# Side Chains at the Interface: A Minibinder for bS18-Alanine N-Acetyltransferase

The target is the [ribosomal protein bS18]-alanine N-acetyltransferase from Alphaproteobacteria, and the binder is a 70-residue minibinder.

Target sequence: MPHNLNDPSPDWLARLHARAFRGQRPWSADEFRNLLDSPHVFLSAHPHGFALGRVIADEAELLTLAVDPELRRQGTGRACLTGFCDTARARAATTAFLEVAADNAAAIALYKTAGFALTAIRRAYYKRQNAPDVDALVMTLSLAQPAQTLRPR

Starting binder, the first template: SEGERILRELERRGLLDGLSERAKENLYRFGRAPFKEDYFPFFKMLYKRFLAKLSEEEREEIVEAVKKRE

A model of the two together, with the target as the first chain:
């Protein structure tokens, strides 16, 4: 557990990402460090998960969301996503979007519960070794109604 | 910079009118000094948001106008 810091190390991020995305190329600590050097990138971090985002103009992209797979059912993913949306609003974003593998049912369910809706499909976007290619779903959320988004449980 | 010149042309054409002042300020900050890891995302967003729905002729007009500002 990080020592109550709001600045988790790139190594910690990479290790958690590798645990959350088994079967895919894990993002390296150097990749996380390079992203976090950007003033437009932000992190919503919790003890067992994080979301990484970027705001350009009024659009927030969720770059990745990783939760320790042994702790997925304890609300950490929702907390990370809420923090992402709150920070995106504070940075003047009115729309959030993400791309998710069509076979990632758990992530898709989380995003739908948070109010994201499917808006596009990128056919055969993810290449799999010794398996069929996987579509990417583009999902979007309007950030203009934060009170309504925060009420449903 | 190239990013800023593109943005000024988009603004001249009214294509940025839907952005809040804060969002526009954020966009110009990007354009004046794009961070290396943000370079491709910046131009991808410009294309997706402002250019993709234009005709090919309109996009070429923007490119030529940006060149003339150099």
């Amino acid at each position: 557990m990080p020592h109550n810091l709001n600045d988790p190390s790139p190594d910690w991020l990479a290790r958690l990402h590798a645990r959350a995305f088994r079967g895919q190329r894990p993002w390296s600590a150097d990749e996380f460090r390079n992203l976090l050097d950007s003033p437009h990138v932000f992190l919503s971090a919790h003890p067992h998960g994080f979301a990484l985002g970027r705001v350009i103009a009024d659009e927030a992209e969720l770059l990745t969301l990783a939760v320790d797979p042994e702790l997925r059912r304890q609300g950490t993913g929702r907390a990370c996503l809420t923090g992402f949306c709150d920070t995106a609003r504070a940075r003047a974003a009115t729309t959030a979007f993400l791309e998710v593998a069509a076979d990632n049912a758990a992530a898709i369910a989380l995003y739908k519960t948070a109010g994201f809706a499917l808006t596009a499909i990128r056919r055969a976007y993810y290449k799999r070794q010794n398996a069929p290619d996987v579509d990417a779903l583009v999902m979007t959320l309007s950030l203009a109604q934060p009170a309504q988004t925060l009420r449903p449980r | 910079s190239e990013g800023e010149r593109i943005l000024r042309e988009l603004e001249r054409r009214g294509l940025l009118d839907g952005l809040s002042e804060r969002a526009k300020e954020n966009l110009y900050r990007f354009g004046r000094a794009p961070f290396k890891e943000d370079y491709f995302p910046f131009f991808k967003m410009l294309y997706k948001r402002f250019l993709a729905k234009l005709s090919e002729e309109e996009r070429e007009e923007i490119v030529e106008a940006v060149k003339k500002r150099e």

Every structure and effect described here is computed by a structure prediction model, not measured, and real binding may differ.

## Helix 2 and its neighbor Arg49

Trial 1 makes two swaps in helix 2 of the binder, N26F and F30R. Verdict: a binder predicted to be badly impaired, so the starting design remains the template. In that template, the side chain of binder Asn26 hydrogen-bonds to the backbone of target Ala57, while binder Phe30 lies against target His40, Val55 and Ile56. With both swaps in place, the model settles on no reliable pose, so the new contacts can't be read. A likely reason is that F30R puts a charge where an aromatic ring had met the greasy side chains of Val55 and Ile56, though N26F may share the blame.

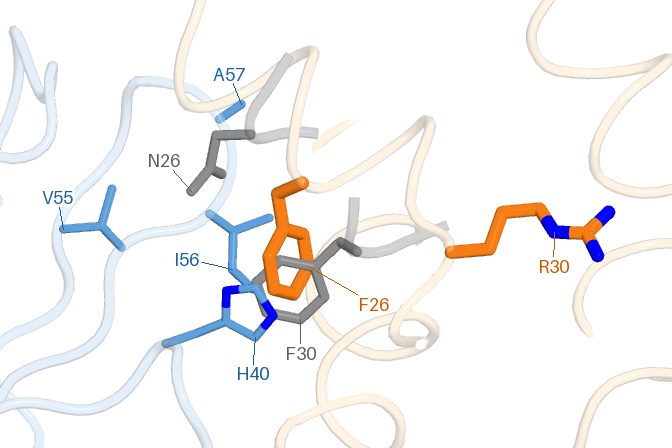
The N26F and F30R swaps laid onto the earlier design's pose, with the old side chains in gray, the new ones in orange and target residues His40, Val55, Ile56 and Ala57 in blue. In every panel, a dashed line is a polar contact in that particular model; the text counts only contacts that most of the models share.

Trial 2 pairs L27G in helix 2 with R49K in helix 3. Within the binder, these changes are predicted to decrease affinity for the target by a wide margin, and the template is unchanged. Binder Leu27 rests on target Ala57, and binder Arg49 forms salt bridges with target Asp58 and Glu59. The variant again gives no pose worth reading. Glycine has no side chain with which to cover Ala57, which may be part of the problem. Lysine does keep the positive charge, but the trial can't show how well it would serve by itself.

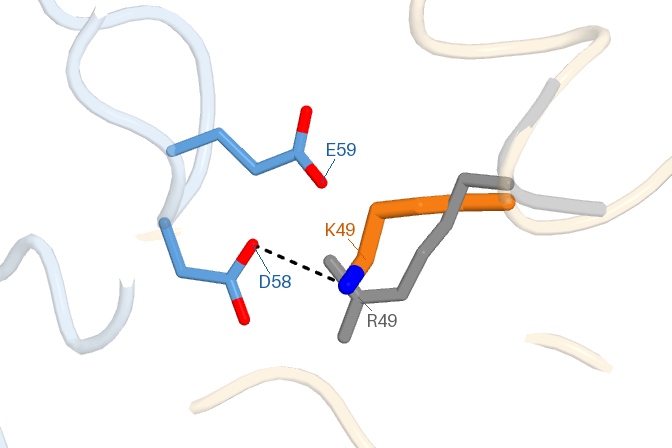
The R49K swap beside target residues Asp58 and Glu59.

Trial 3 returns to helix 2 with R29D and F30L. Relative to the template, the pair seems to favor complex formation with the target, and the predicted gain is large. Both swaps are carried forward. Leu30 still covers target His40 and Ile56, giving up only the contact with Val55, and residue 29 grazes His40 both before and after. Leucine is smaller than phenylalanine but just as much at home against a greasy surface, which may be why the site accepts it. Contacts this similar don't account for so large a gain, nor do they show which swap matters more.

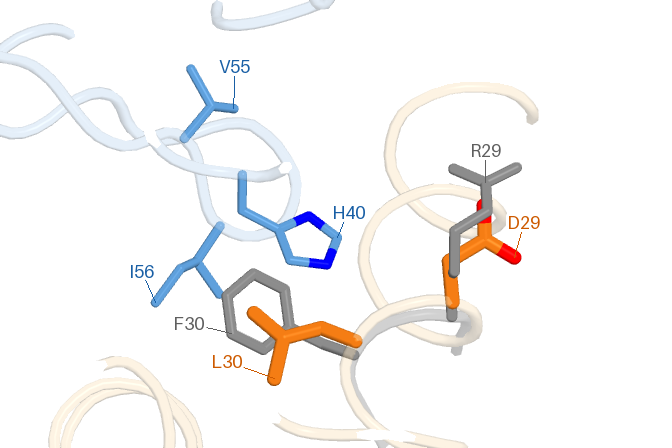
The R29D and F30L swaps near target residues His40, Val55 and Ile56.

## From helix 2 through the loop to helix 3

Trial 4 combines L27A in helix 2 with F35L in the loop before helix 3. Put simply, the two swaps are predicted to make this binder stick to the target less tightly, and the template stays as it was. Ala27 still reaches target Ala57. Leu35 keeps its hold on target Asp37 and Ser38 but loses Pro39, which Phe35 had also covered. Elsewhere, binder Met45 gains contact with Ala57, while binder Arg49 loses its salt bridge with target Glu59. Both new side chains are smaller than the old ones, so reduced greasy coverage is a plausible cause, shared between them.

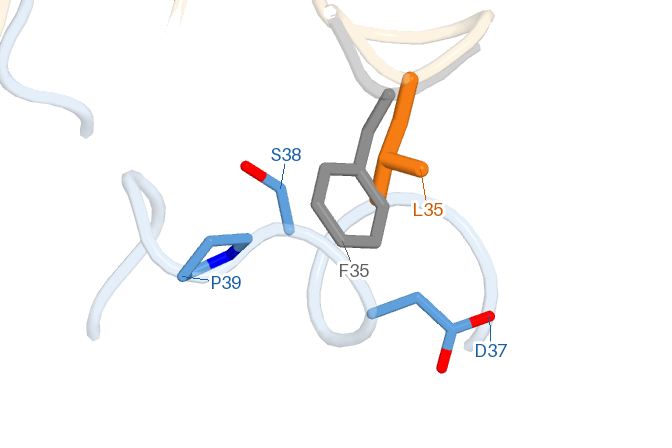
The F35L swap against target residues Asp37, Ser38 and Pro39.

Trial 5 makes two swaps in helix 3, E37D near its start and K48I further along. Verdict: an impaired binder, by prediction, and neither swap is kept. In the template, Glu37 touches target Asn34 and Leu35, and its backbone hydrogen-bonds to target Arg54. Asp37 keeps that backbone bond and the Leu35 contact but no longer meets Asn34, perhaps because its side chain is shorter. Lys48 only brushes target Glu59 in this template, and Ile48 has no lasting contact at all. Binder Asn26 gains a hydrogen bond to target His40 and Met45 gains contact with Glu59, yet the prediction still falls.

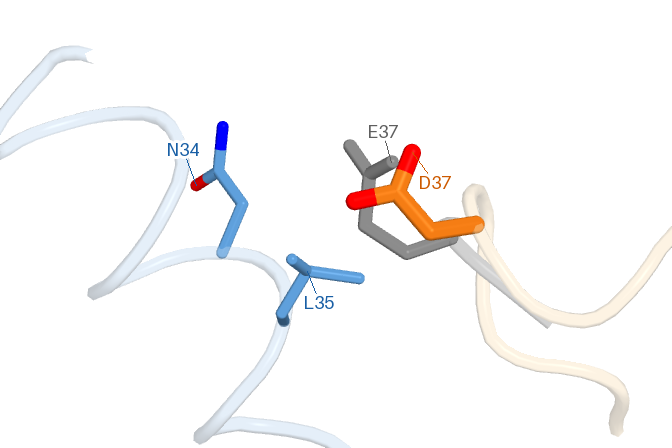
The E37D swap beside target residues Asn34 and Leu35.

Trial 6 introduces L19Q, in the loop before helix 2, together with L27I in helix 2. Within the binder, this pair is predicted to decrease affinity for the target sharply, so the template holds. Leu19 lies against target Ala57 and Asp58, and Leu27 covers Ala57 as well. No dependable pose emerges for the variant. Glutamine brings a polar group to a spot where leucine had met the small, nonpolar Ala57, which may be costly. Isoleucine, by contrast, remains greasy, and its own effect can't be separated out.

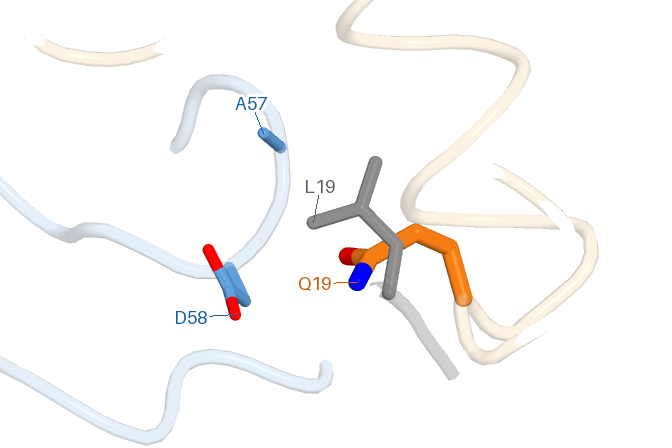
The L19Q swap near target residues Ala57 and Asp58.

## The start of helix 3 and the Arg54 contact

Trial 7 joins two swaps in helix 3, D38N and R49T. Relative to the template, they seem to disfavor complex formation with the target strongly, and they are set aside. Binder Asp38 hydrogen-bonds to target Ser38 and forms a salt bridge with target Arg54. Binder Arg49 pairs with target Asp58 and Glu59. Asparagine and threonine are both uncharged, so each swap removes one side of a charge pair. That fits the predicted loss, although the model offers no trustworthy pose in which to check it, and the two effects remain entangled.

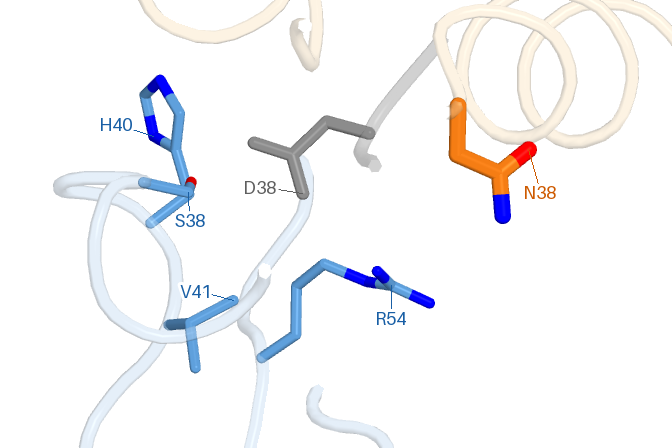
The D38N swap laid onto the earlier design's pose, with target residues Ser38, His40, Val41 and Arg54.

Trial 8 stays in helix 3 with E37L and F42V. Put simply, the double swap is predicted to make this binder stick to the target much less tightly, and the template doesn't move. Glu37 sits on target Asn34 and Leu35, while Phe42 has only a light touch on target Ile56. Once more, the model doesn't commit to a pose. Leu37 would place a greasy side chain beside the polar Asn34, a possible mismatch, while F42V trims an aromatic side chain that has little contact with the target to begin with. Either could contribute.

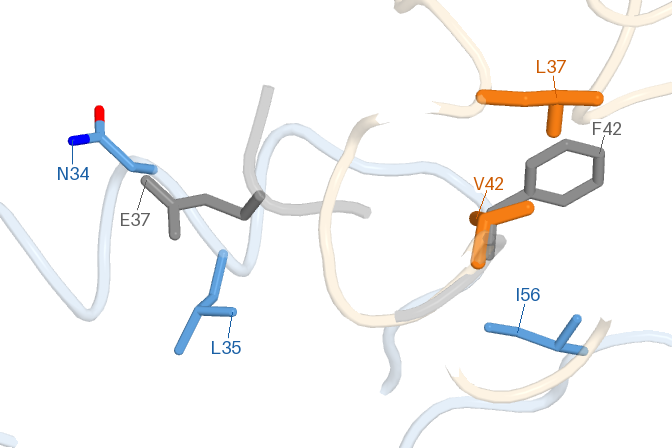
The E37L and F42V swaps laid onto the earlier design's pose, near target residues Asn34, Leu35 and Ile56.

Trial 9 places E37S and D38W side by side at the start of helix 3. Verdict: a badly impaired binder, according to the model, and the template is retained. Ser37 loses the contacts with target Asn34 and Leu35 as well as the backbone hydrogen bond to Arg54. Trp38 leans on target Ser38, His40 and Arg54, but it has no charge with which to replace aspartate's salt bridge to Arg54. The disturbance spreads to binder Phe35, which loses target Asp37, Ser38 and Pro39. Losing the charge pair is a reasonable explanation, with E37S as a possible accomplice.

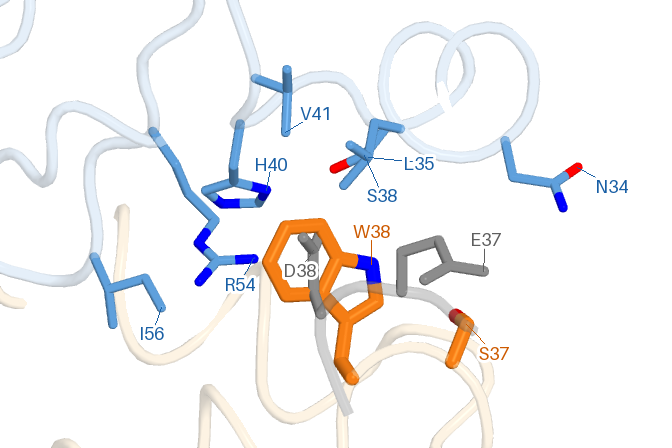
The E37S and D38W swaps among target residues Asn34, Leu35, Ser38, His40, Val41, Arg54 and Ile56.

## The loops and the start of helix 2

Trial 10 is a single swap in the loop before helix 3, F35K. Within the binder, this change is not predicted to alter affinity for the target appreciably, and Phe35 stays in the template. Phe35 covers target Asp37, Ser38 and Pro39. Lys35 still lies against Ser38 and Pro39, though not Asp37. An aromatic ring and a long, charged chain are very different, so this spot probably doesn't depend on aromatic character.

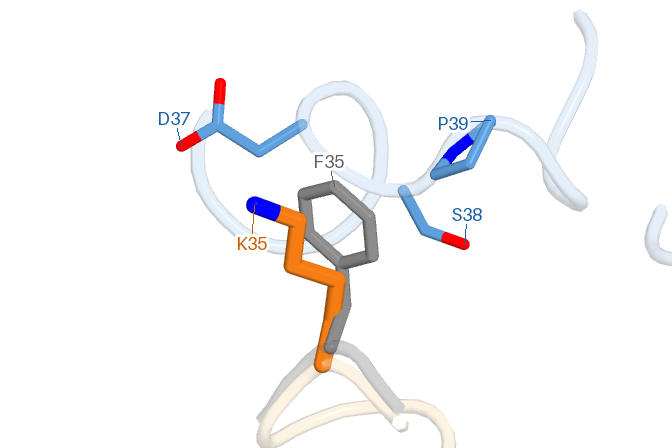
The F35K swap beside target residues Asp37, Ser38 and Pro39.

Trial 11 tests R22Y in helix 2, again by itself. Relative to the template, it seems to disfavor complex formation with the target, and Arg22 is kept. The side chain of Arg22 hydrogen-bonds to the backbone of target Ala90 and also touches target Ala92. Tyr22 still meets Ala92 and adds contact with target Arg91, but the bond to Ala90 is gone. Losing that polar link may outweigh the extra contact, especially as the newcomer lies next to a charged arginine.

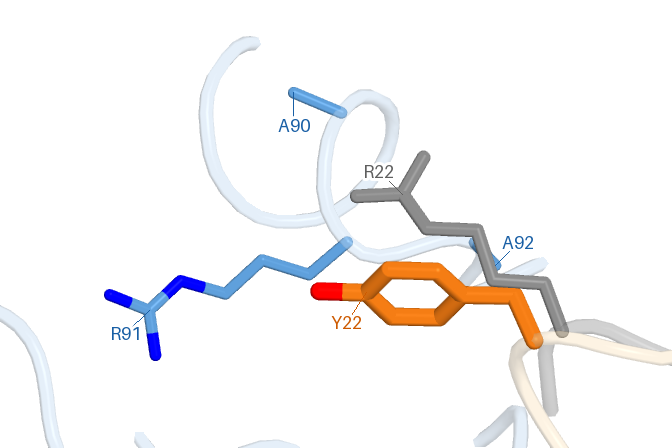
The R22Y swap near target residues Ala90, Arg91 and Ala92.

Trial 12 brings together L19I, in the loop before helix 2, and E37T, at the start of helix 3. Put simply, the pair is predicted to make this binder stick to the target more tightly, and both swaps enter the template. Thr37 keeps everything Glu37 had: contact with target Asn34 and Leu35, and the backbone hydrogen bond to Arg54. Ile19 actually touches less than Leu19 did, losing target Ala57 and only grazing Asp58. The contacts therefore don't explain the gain. One possibility is that threonine, smaller and uncharged, suits its mixed polar and greasy surroundings better than glutamate.

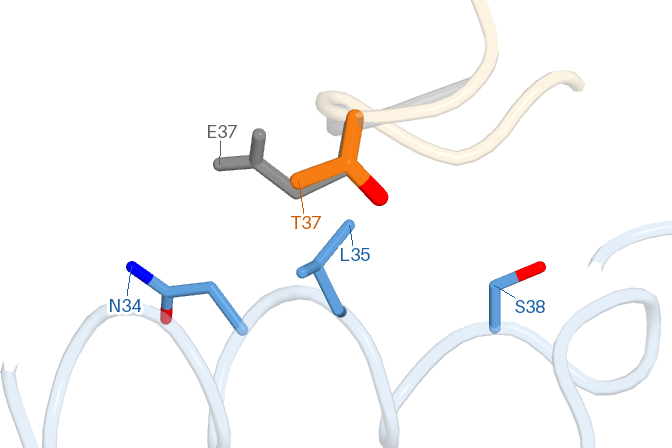
The E37T swap near target residues Asn34, Leu35 and Ser38.

## Around target residues Ile56 to Glu59

Trial 13 is a lone swap in helix 2, A23I. Verdict: a severely impaired binder, as the model sees it, and Ala23 remains. Both the old and the new side chain touch target Ala57 and Asp58, so the difference shows up elsewhere. Binder Asn26 loses its hydrogen bond to the backbone of target Val55 and its contact with Ile56, and binder Arg49 loses its salt bridge with Glu59. Isoleucine is much bulkier than alanine, and it probably crowds this close contact enough to disturb its neighbors.

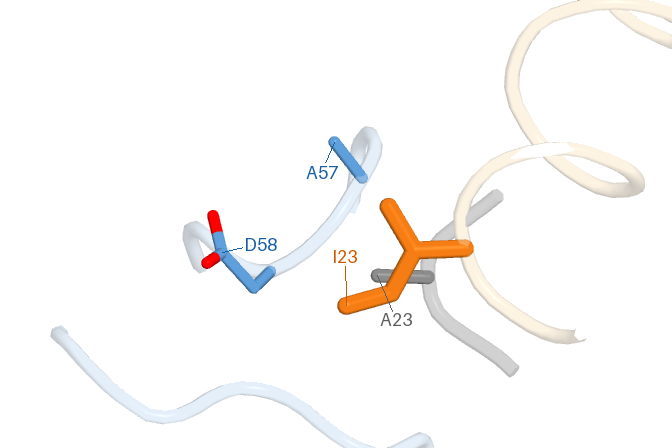
The A23I swap against target residues Ala57 and Asp58.

Trial 14 tests R49F in helix 3. Within the binder, this single change is predicted to decrease affinity for the target greatly, so Arg49 stays. Arg49 forms salt bridges with target Asp58 and Glu59. Phe49 can only lie against Glu59. An uncharged ring can't answer two negative charges, which is the simplest reading of the loss.

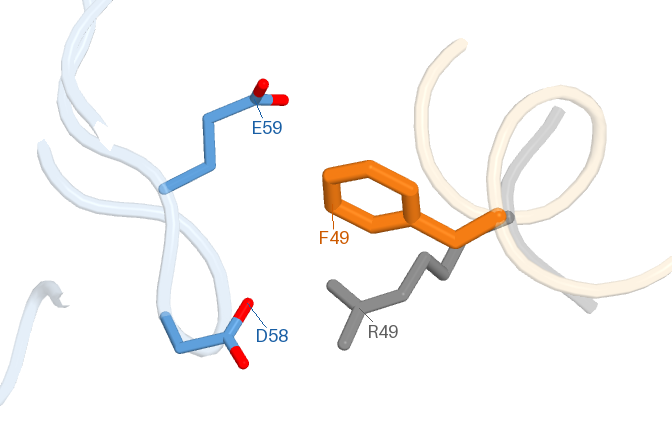
The R49F swap beside target residues Asp58 and Glu59.

Trial 15 changes the middle of helix 3 with M45F. Relative to the template, this swap seems to favor complex formation with the target, and Phe45 is carried forward. Met45 covers target Ile56 and Ala57. Phe45 covers both and reaches Glu59 too. In exchange, binder Asn26 gives up its hydrogen bond to the backbone of Val55 and its contact with Ile56. The broader greasy coverage from the aromatic ring may more than repay that loss.

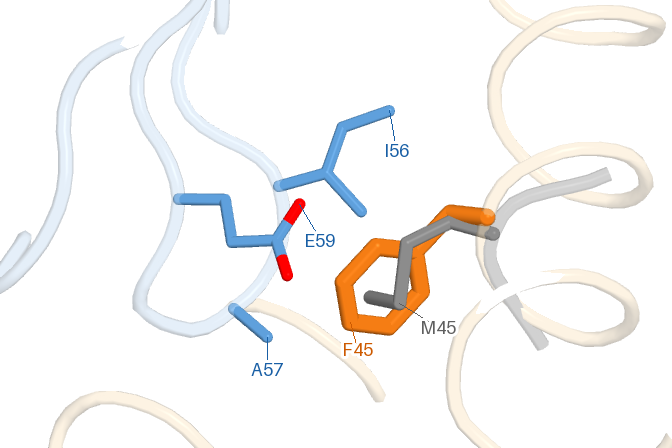
The M45F swap over target residues Ile56, Ala57 and Glu59.

## Along helix 3

Trial 16 revisits the start of helix 3 with D38F alone. Put simply, the swap is predicted to make this binder stick to the target far less tightly, and Asp38 is retained. Phe38 rests on target Ser38 and Pro39, but the hydrogen bond to Ser38 and the salt bridge with Arg54 disappear. Nearby, binder Thr37 loses its contact with Asn34 and its backbone hydrogen bond to Arg54. Binder Lys44 also moves away from the like-charged target Arg122, a relief that evidently doesn't compensate. The missing negative charge opposite Arg54 is the likeliest cause.

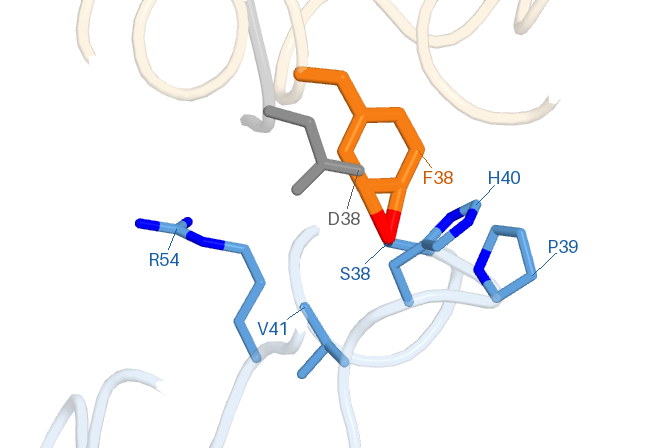
The D38F swap among target residues Ser38, Pro39, His40, Val41 and Arg54.

Trial 17 pairs D29T in helix 2 with F45W in helix 3. Verdict: an impaired binder, by the model's estimate, and the template keeps Asp29 and Phe45. On contacts alone, this is puzzling. Thr29 sits more firmly on target His40 than Asp29 did, and Trp45 keeps Ile56, Ala57 and Glu59 while adding a hydrogen bond to Glu59. The only recorded loss is binder Arg22's contact with target Arg91. The contacts don't explain the result, though tryptophan's extra bulk may fit poorly.

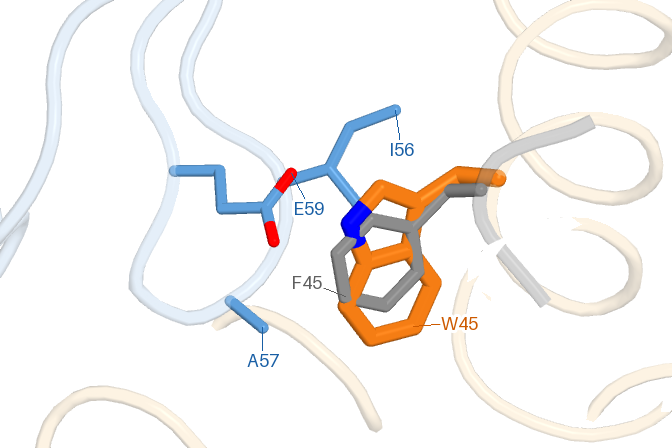
The F45W swap over target residues Ile56, Ala57 and Glu59.

Trial 18 tests R49N in helix 3. Within the binder, this change is predicted to decrease affinity for the target, and Arg49 stays once more. Asn49 barely reaches target Glu59, and both salt bridges are lost. Binder Asn26 regains its hydrogen bond to the backbone of Val55 and its contact with Ile56, while Arg22 loses Arg91. Asparagine is polar but uncharged, so it can't replace arginine's pairing with Asp58 and Glu59.

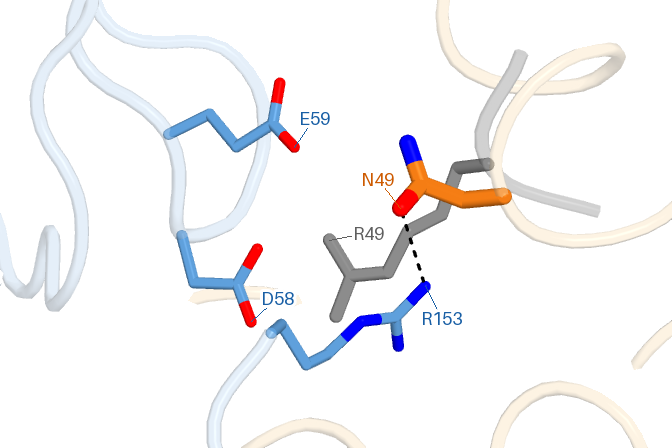
The R49N swap near target residues Asp58, Glu59 and Arg153.

## The finished interface

The best design overall is the template that emerged from trial 15. It carries L19I, R29D, F30L, E37T and M45F, and it is predicted to bind far more strongly than the starting design.

Final binder sequence: SEGERILRELERRGLLDGISERAKENLYDLGRAPFKTDYFPFFKFLYKRFLAKLSEEEREEIVEAVKKRE

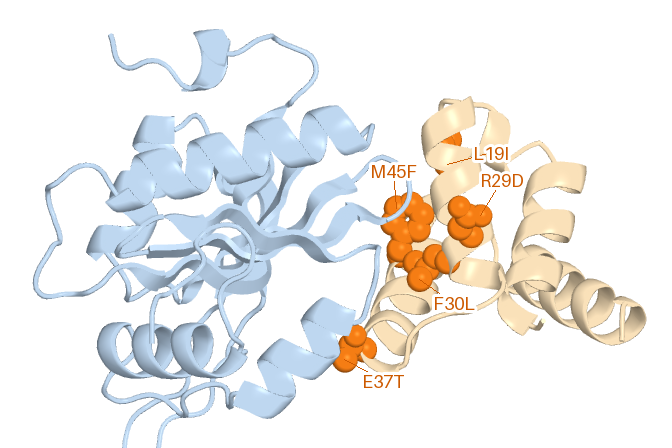
The whole final complex, with the target in pale blue, the binder in pale orange and the side chains that differ from the start as orange spheres.

## What this target wants from a binder

The predictions favor charge pairs at both ends of the contact made by helix 3. Near its start, binder position 38 wants a negative side chain facing target Arg54: phenylalanine alone fares far worse, and the asparagine and tryptophan variants, each tested with a partner swap, fail too. Further along, position 49 wants arginine facing Asp58 and Glu59. Phenylalanine and asparagine each lose ground by themselves. Lysine was tried only alongside L27G, so its own merit is unknown.

Between these charges, the predictions favor a greasy surface of the right size. Phenylalanine at position 45 improves on methionine over Ile56 and Ala57, while tryptophan, tested with D29T, does not. Leucine at position 30 belongs to the pair with the largest gain, whereas arginine there appears in a failed pair. Leucine at position 27 covers Ala57, and every variant with a replacement does worse, though always with a second swap present. Position 23 should stay small, since isoleucine is costly even with its direct contacts intact.

At position 22, arginine is favored for its hydrogen bond to the backbone of Ala90. Position 37 appears to suit threonine, but that gain is shared with L19I, and the aspartate, leucine and serine variants also came in pairs. Position 35 is more forgiving, with phenylalanine and lysine predicted to be about equal.

The main things to avoid are uncharged replacements at positions 38 and 49 and added bulk at position 23. A new contact is not enough to justify a swap: several variants gain one and are still predicted to bind less well.